Substitutions in a nanobody directed at an iron chaperone

The target is an iron chaperone from Aeromicrobium.

Target sequence: MTERFETVDEYIASFPSEVQVILEEVRSTIKAAIPGSGETIRYQMPCATLGDRYLIHYAGWKKHVGLYPVPVAGADLEPEIAPLRSDTDTVKLMYDRPVPRELLARIVQFIAAKR

Starting nanobody, numbered sequentially along the chain: QVQLQESGGGLVMTGGSLRLSCAVSGRTLSEYDFAWFRQAPGKEREFVSGMMGFPGITYSADSVKDRFTISRDKTKNTVYLQMNSLKPEDTAVYYCAAKDPFIIGNPRDPSDYDYWGQGTQVTVSS

Structure prediction before any mutation:
């Protein structure tokens, strides 16, 4: 059971520089999509918050950033999410592709509205 | 609404084992974080062991972490507490509790949990 990051800055700094750039892009996209949102470390990974609620977690892995959890969305959004889904409620953003900023923003806004 | 019902308590000798069950109805296990709490006579309710519904992480109080294991069976929609190497100080009413995993709080604090079972008595005799 490892901790050991108290802040998102510390978490991101633990990765290789090319992954740090991607993680910062995900971080900034989420912040921009949800004005007034905060962040913390939960389950040993970055987590966006709004008010008294956790919204979404993200983590860097060997080949991708994982987003957790992303509930099944409605008919307009889910078809765009589906190609990125891994199993149940996980979304993978592969490092070898640009961060899909507009889609990520829509995902986070959907989650925030649902919470 | 989620409803919780504990079972499996009883009288056991020091060094023995018991397995508590928490039957969950109205909702599935993945929708909630779960924990076991216990309350001995004259004491406050204290955290025993917890399970995050996502991503399935478990954790326990230091006093029980090598002896008690929380687990679940999605097919039976049930949370378990396996208690081994029981001691007289483990004597208490054991409660299963559930909370919304997205409300910010302290998962070891009973006040963070909205749904509770009625409890099951565990008595460990010397």
């Amino acid at each position: 059971m490892t901790e050991r990051f108290e802040t998102v800055d510390e978490y991101i700094a633990s990765f290789p520089s090319e992954v740090q750039v991607i993680l910062e892009e995900v971080r900034s996209t989420i912040k921009a999509a949800i004005p007034g949102s905060g962040e913390t470390i939960r389950y040993q990974m970055p987590c966006a918050t709004l008010g008294d609620r956790y919204l979404i977690h993200y983590a860097g892995w060997k080949k991708h950033v994982g987003l957790y959890p992303v509930p099944v969305a409605g008919a307009d959004l889910e078809p765009e999410i589906a190609p990125l889904r891994s199993d149940t409620d996980t979304v993978k953003l592969m490092y070898d592709r640009p961060v899909p900023r507009e889609l990520l923003a829509r995902i986070v806004q959907f989650i925030a509205a649902k919470r | 609404q989620v409803q919780l019902q504990e079972s499996g308590g009883g009288l056991v000798m020091t060094g023995g084992s018991l397995r508590l069950s928490c039957a969950v109805s109205g909702r599935t296990l993945s929708e909630y974080d779960f924990a076991w709490f216990r309350q001995a006579p004259g004491k406050e309710r204290e955290f025993v062991s917890g399970m995050m519904g996502f991503p399935g992480i478990t954790y326990s109080a230091d006093s029980v972490k090598d002896r008690f294991t929380i687990s679940r069976d999605k097919t039976k929609n049930t949370v378990y507490l396996q208690m081994n190497s029981l001691k007289p100080e483990d004597t208490a009413v054991y409660y299963c509790a559930a909370k919304d995993p997205f409300i910010i709080g302290n998962p070891r604090d009973p006040s963070d949990y909205d749904y509770w079972g009625q409890g099951t008595q565990v008595t460990v005799s010397s």

All structures and binding effects described here come from computed predictions, not from measurements.

1. The first variant changes F to I at position 102 and I to V at position 104, both in the binder's CDR3 loop. Predicted binding goes down relative to the starting design. Both substitutions leave smaller hydrophobic side chains, but neither design can be placed reliably on the target, so no contact explains the loss. The starting design remains the parent, the sequence from which the next variant is made.

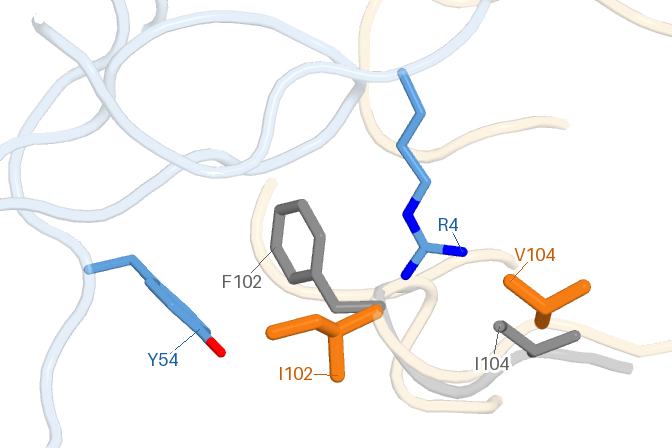
F to I at position 102 and I to V at position 104 near target R4 and Y54, with the parent overlaid on the variant's pose, old side chains in gray, new ones in orange and target residues in blue. These views use one predicted model apiece and draw its polar contacts as dashes; some don't hold up in repeat predictions, and the text doesn't count them.

2. As far as binding the target goes, G to H at position 105 in CDR3 is predicted to be detrimental. Glycine allows backbone shapes that histidine adopts less easily, which may matter in this loop, although neither model is certain enough to show it. G105 is kept.

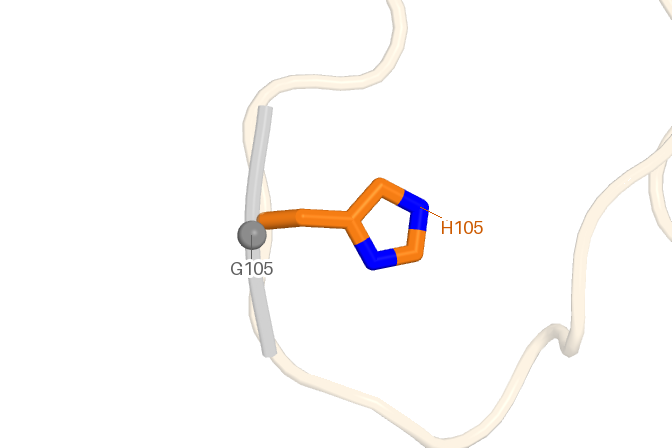
G to H at position 105, with no target residue near enough to draw.

3. Changing Y to L at position 59 in CDR2 and F to Y at position 102 in CDR3 is predicted to make a better binder than the parent. A well-defined complex now appears. Binder L59 rests against target Y43, while binder Y102 lies against target P69 and R115 and hydrogen bonds, backbone to backbone, with target Y54. Since the substitutions arrive together, this comparison cannot divide the credit. The variant becomes the parent.

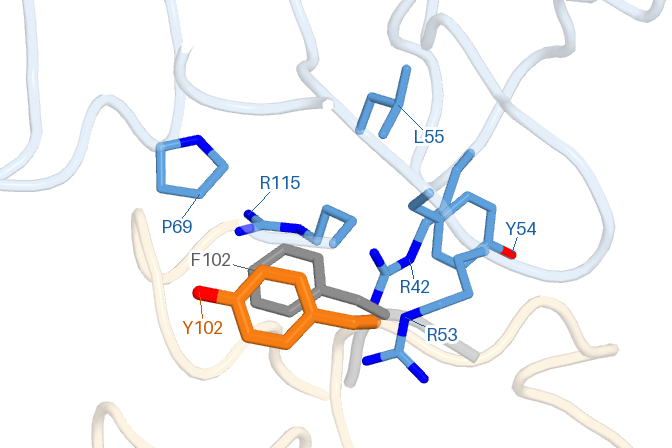
F to Y at position 102, with target R42, R53, Y54, L55, P69 and R115.

4. In terms of predicted binding, I to T at position 104 is neither a gain nor a loss. The isoleucine sits against target T49, D52, R53 and Y54, and its backbone pairs with that of D52. Threonine gives up T49, keeps the rest and adds a hydrogen bond to the D52 backbone. The polar gain may offset the lost packing. The parent retains I104.

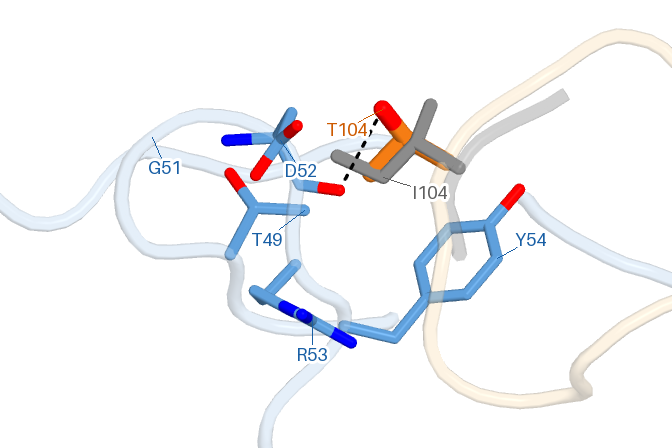
I to T at position 104, with target T49, G51, D52, R53 and Y54.

5. With F to K at position 54 in CDR2, computed binding stays about where it is. The phenylalanine ring contacts target Y68, P69, D89 and T90, whereas lysine keeps only P69 and D89. A positive charge near the acidic D89 could compensate for the missing ring, though no salt bridge appears. The substitution is not carried forward.

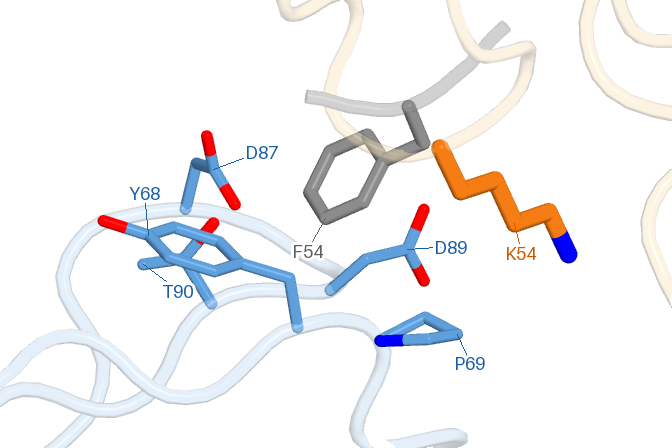
F to K at position 54, with target Y68, P69, D87, D89 and T90.

6. The pairing of G to A at position 53 in CDR2 with P to V at position 107 in CDR3 is beneficial for predicted binding. Binder residue 53 makes no lasting contact in either form, and V107 leans on target Y43 just as the proline does. The contacts therefore do not explain the gain. Replacing either glycine or proline alters backbone freedom, so loop shape may be involved. Both substitutions enter the parent.

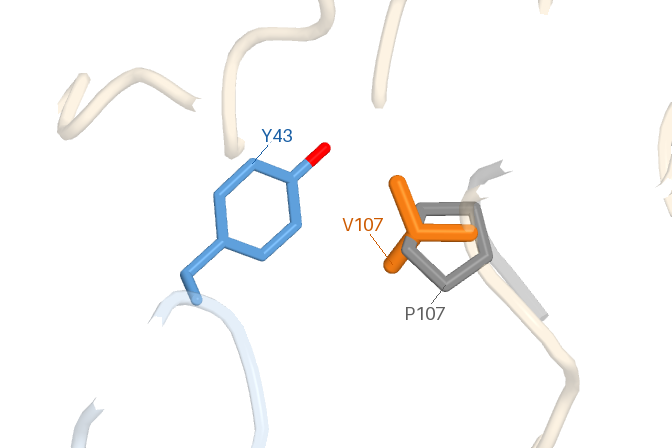
P to V at position 107, beside target Y43.

7. Against the parent, G to L at position 50 in CDR2 is predicted to leave a far poorer binder. The glycine only grazes target Y43, and with leucine the nanobody no longer has a dependable placement. A likely reading is that the absence of a side chain leaves room for the target's ring or for the binder's own loops. G50 stays.

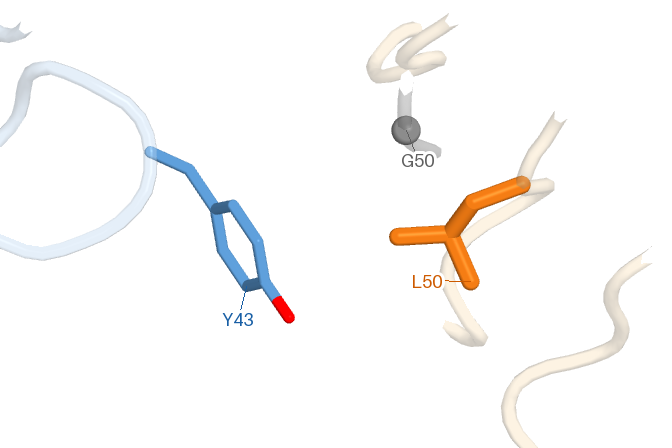
G to L at position 50, beside target Y43.

8. For modelled binding, P to A at position 101 in CDR3 is neither an advance nor a setback. Both residues hydrogen bond to target R42 through their backbone. A main-chain interaction can survive a change of side chain, which probably explains why the proline ring is dispensable. The parent keeps P101.

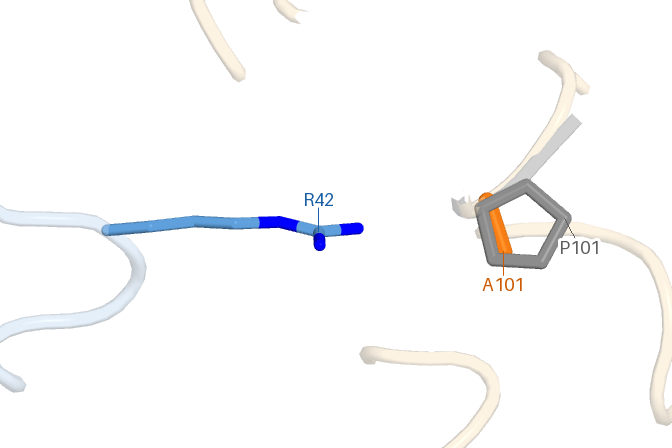
P to A at position 101, beside target R42.

9. When P to L at position 55 is combined with L to W at position 59, both in CDR2, predicted binding falls. L55 adds target M45 to the proline's contact with Y68, but W59 keeps only Y43 of the leucine's target partners M1, Y43 and Q44. Elsewhere, binder D33 gains a hydrogen bond to target Y43, and binder F54 gains packing against target H57 and Y68. However, the backbone bond from binder M51 to Y43 disappears, and binder M52 and I57 leave target M45. These losses seem to outweigh the gains, and neither substitution is kept.

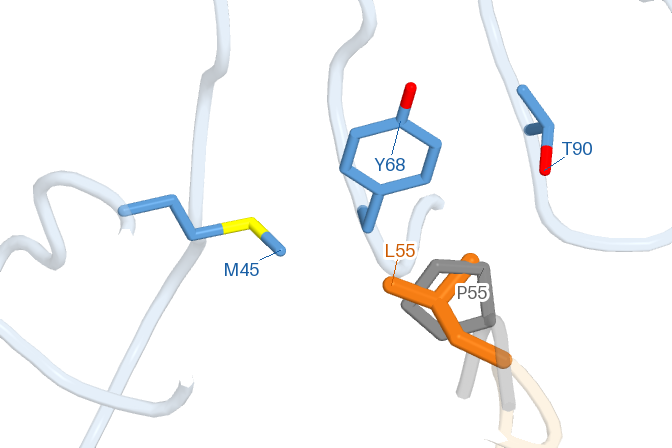
P to L at position 55, with target M45, Y68 and T90.

10. Together, D to P at position 33 in CDR1 and R to E at position 108 in CDR3 are predicted to be severely detrimental to binding. In the parent, D33 forms a salt bridge with target R42, while R108 merely brushes target M1. The variant cannot be positioned with confidence. Loss of the salt bridge is the more plausible cause, although this pair alone cannot establish it. The parent is unchanged.

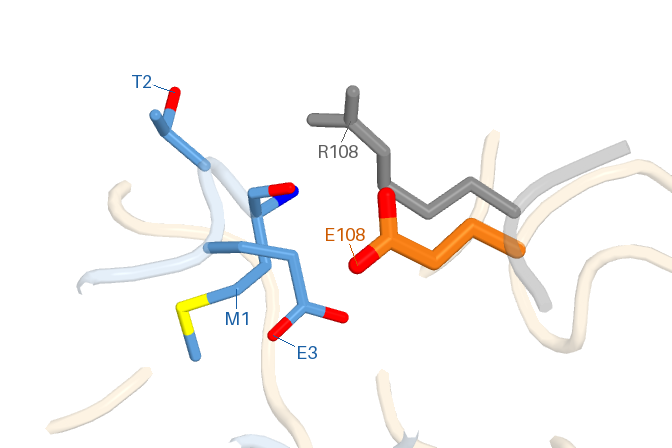
R to E at position 108 near target M1, T2 and E3, with the variant overlaid on the parent's pose.

11. Changing D to E at position 33 and G to N at position 50 is expected to give a much poorer binder. E33 preserves the salt bridge with target R42, and both new side chains touch and hydrogen bond to target Y43. Binder D100 also gains a salt bridge with target R53, and binder Y102 gains contact with target P69. Yet the M51 backbone bond to target Y43 is lost, as is the packing of binder M52 on target M45 and binder V107 on Y43. The larger side chains may engage Y43 at the cost of dislodging its other partners. Both are dropped.

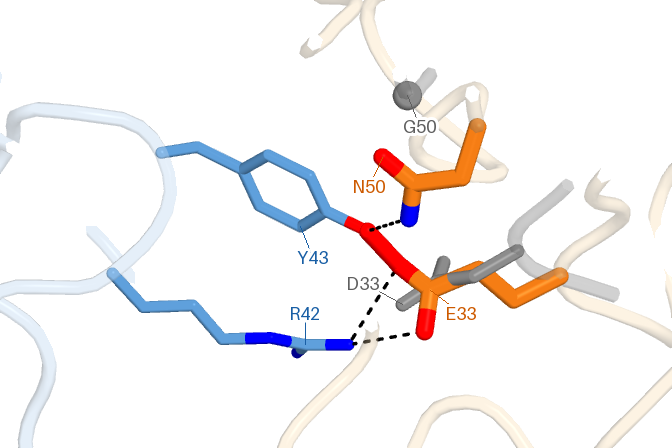
D to E at position 33 and G to N at position 50, with target R42 and Y43.

12. Taken alone, R to E at position 108 is neither a gain nor a loss in predicted binding. A glancing contact with target M1 gives way to an equally marginal one with target R4. Tolerance of a charge reversal suggests a peripheral position, and it points to the proline at 33 as the main problem in variant 10. The parent retains R108.

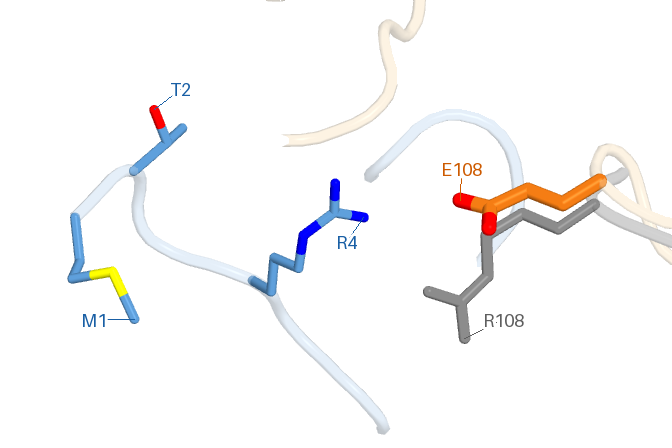
R to E at position 108, with target M1, T2 and R4.

13. With L to Y at position 59, a return to the starting residue, computed binding goes down. Tyrosine still meets target Y43 but loses M1 and Q44. The M51 backbone bond to Y43 also goes, along with the contacts of binder M52 with target M45 and binder I103 with target R53. Tryptophan in variant 9 accompanies similar losses, suggesting that a large ring here keeps CDR2 from seating closely. L59 stays, and it probably contributes to the gain in variant 3.

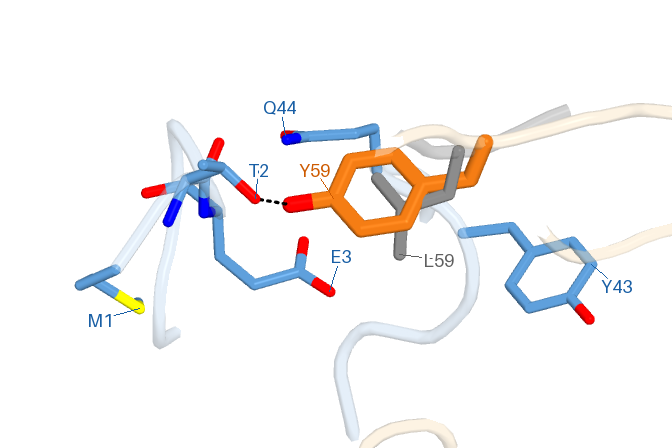
L to Y at position 59, with target M1, T2, E3, Y43 and Q44.

14. As far as predicted binding goes, D to S at position 33 with R to I at position 108 is highly detrimental. The model no longer settles on a trustworthy complex. Serine lacks the charge that pairs D33 with target R42, whereas R108 has only a faint contact with target M1 to lose. Position 33 is again the likelier cause, though isoleucine at 108 is not tested alone. Neither substitution is retained.

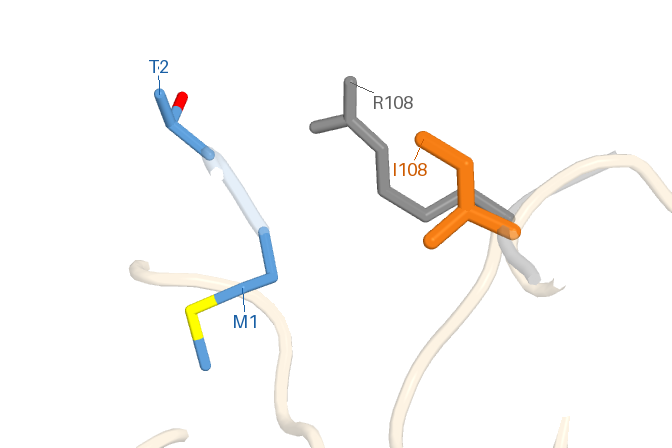
R to I at position 108 near target M1 and T2, with the variant overlaid on the parent's pose.

15. Against the parent, P to G at position 55 is predicted to yield a better binder. Proline packs against target Y68, while glycine only skims Y68, D89 and T90. Its neighbor, binder F54, gains packing against target H57 and Y68, so a more flexible backbone may let that ring settle. The same F54 contacts appear in variant 9, but here they come without losses at binder M51, M52 and I57. This variant becomes the parent.

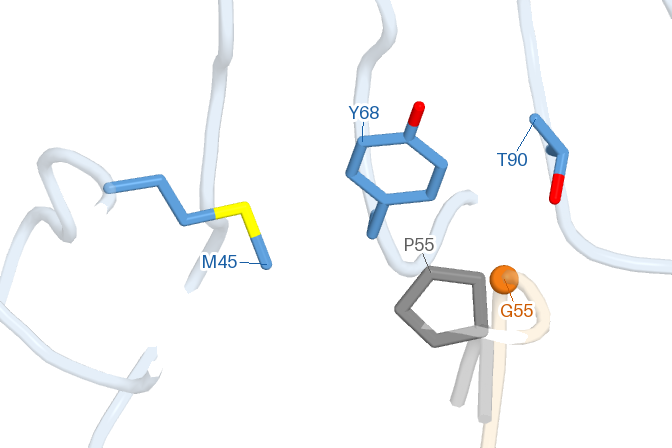
P to G at position 55, with target M45, Y68 and T90.

16. In terms of modelled binding, G to D at position 50 is a step backward. Where glycine scarcely reaches target Y43, aspartate presses against it and forms a hydrogen bond, and binder D33 gains a bond to it too. In exchange, binder M51 loses its backbone bond to Y43 and binder D62 loses contact with target M1. Leucine, asparagine and aspartate at 50 all occur in poorer variants, which suggests a problem of space more than polarity. G50 is kept.

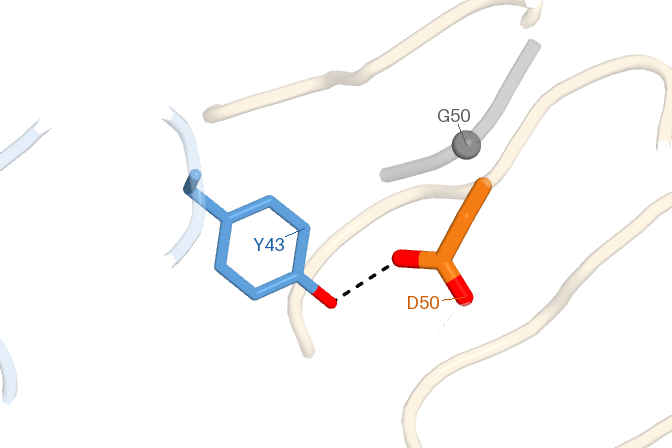
G to D at position 50, beside target Y43.

17. With F to W at position 54, predicted binding goes up. Tryptophan keeps the contacts with target Y68, P69 and D89 and gives up target H57, while binder Y102 gains packing against P69. The broader ring may cover this patch more fully. Since lysine is neutral in an earlier parent, a ring seems not to be essential here, even if a large one helps. W54 is carried forward.

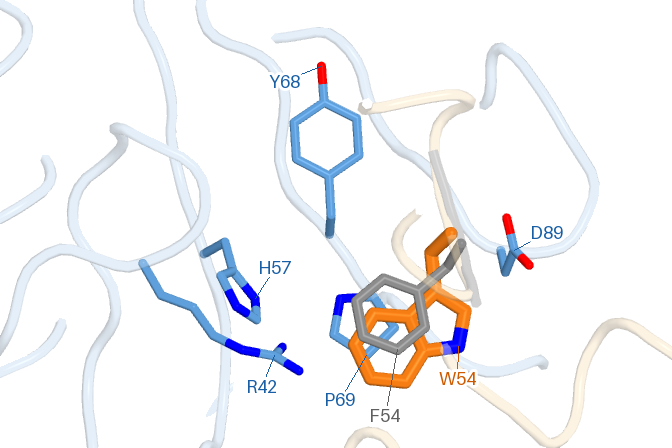
F to W at position 54, with target R42, H57, Y68, P69 and D89.

Variant 17 is the best design overall, with a confidently modelled interface and far better predicted binding than the start. It carries G to A at position 53, F to W at 54, P to G at 55, Y to L at 59, F to Y at 102 and P to V at 107.

Final sequence: QVQLQESGGGLVMTGGSLRLSCAVSGRTLSEYDFAWFRQAPGKEREFVSGMMAWGGITLSADSVKDRFTISRDKTKNTVYLQMNSLKPEDTAVYYCAAKDPYIIGNVRDPSDYDYWGQGTQVTVSS

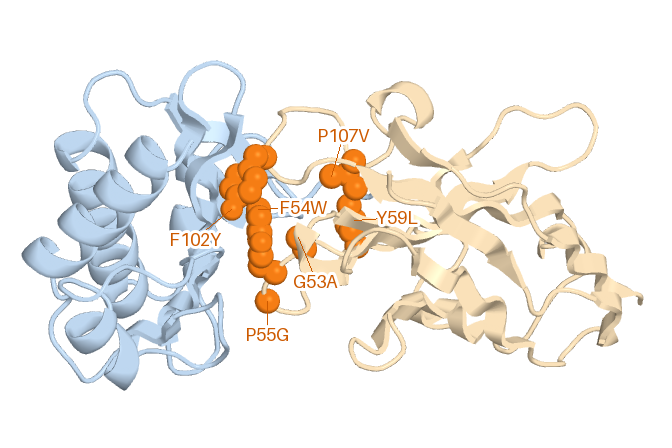
The whole final complex, with the target in pale blue, the binder in pale orange and the side chains that differ from the start as orange spheres.

The predictions favor a binder organized around target R42 and Y43. R42 takes a salt bridge from aspartate at binder position 33 and a backbone hydrogen bond from position 101, where proline or alanine serves. Binder K99 places a like charge near R42, with untested effect. Y43 takes a backbone bond from binder M51 and hydrophobic packing from M52, I57, L59 and V107, with M52 and I57 also covering target M45 and Y68.

At target Y68, P69 and D89, the models prefer tryptophan at binder position 54 followed by glycine. Along target D52 to Y54, they favor backbone hydrogen bonds from binder Y102, I104 and G105, with threonine an acceptable alternative at 104.

The predictions argue against adding a side chain at binder position 50, placing a large aromatic residue at 59 or histidine at 105, and, on the evidence of paired substitutions only, replacing D33. New hydrogen bonds to target Y43 are a poor trade in these models when they cost its bond to the M51 backbone.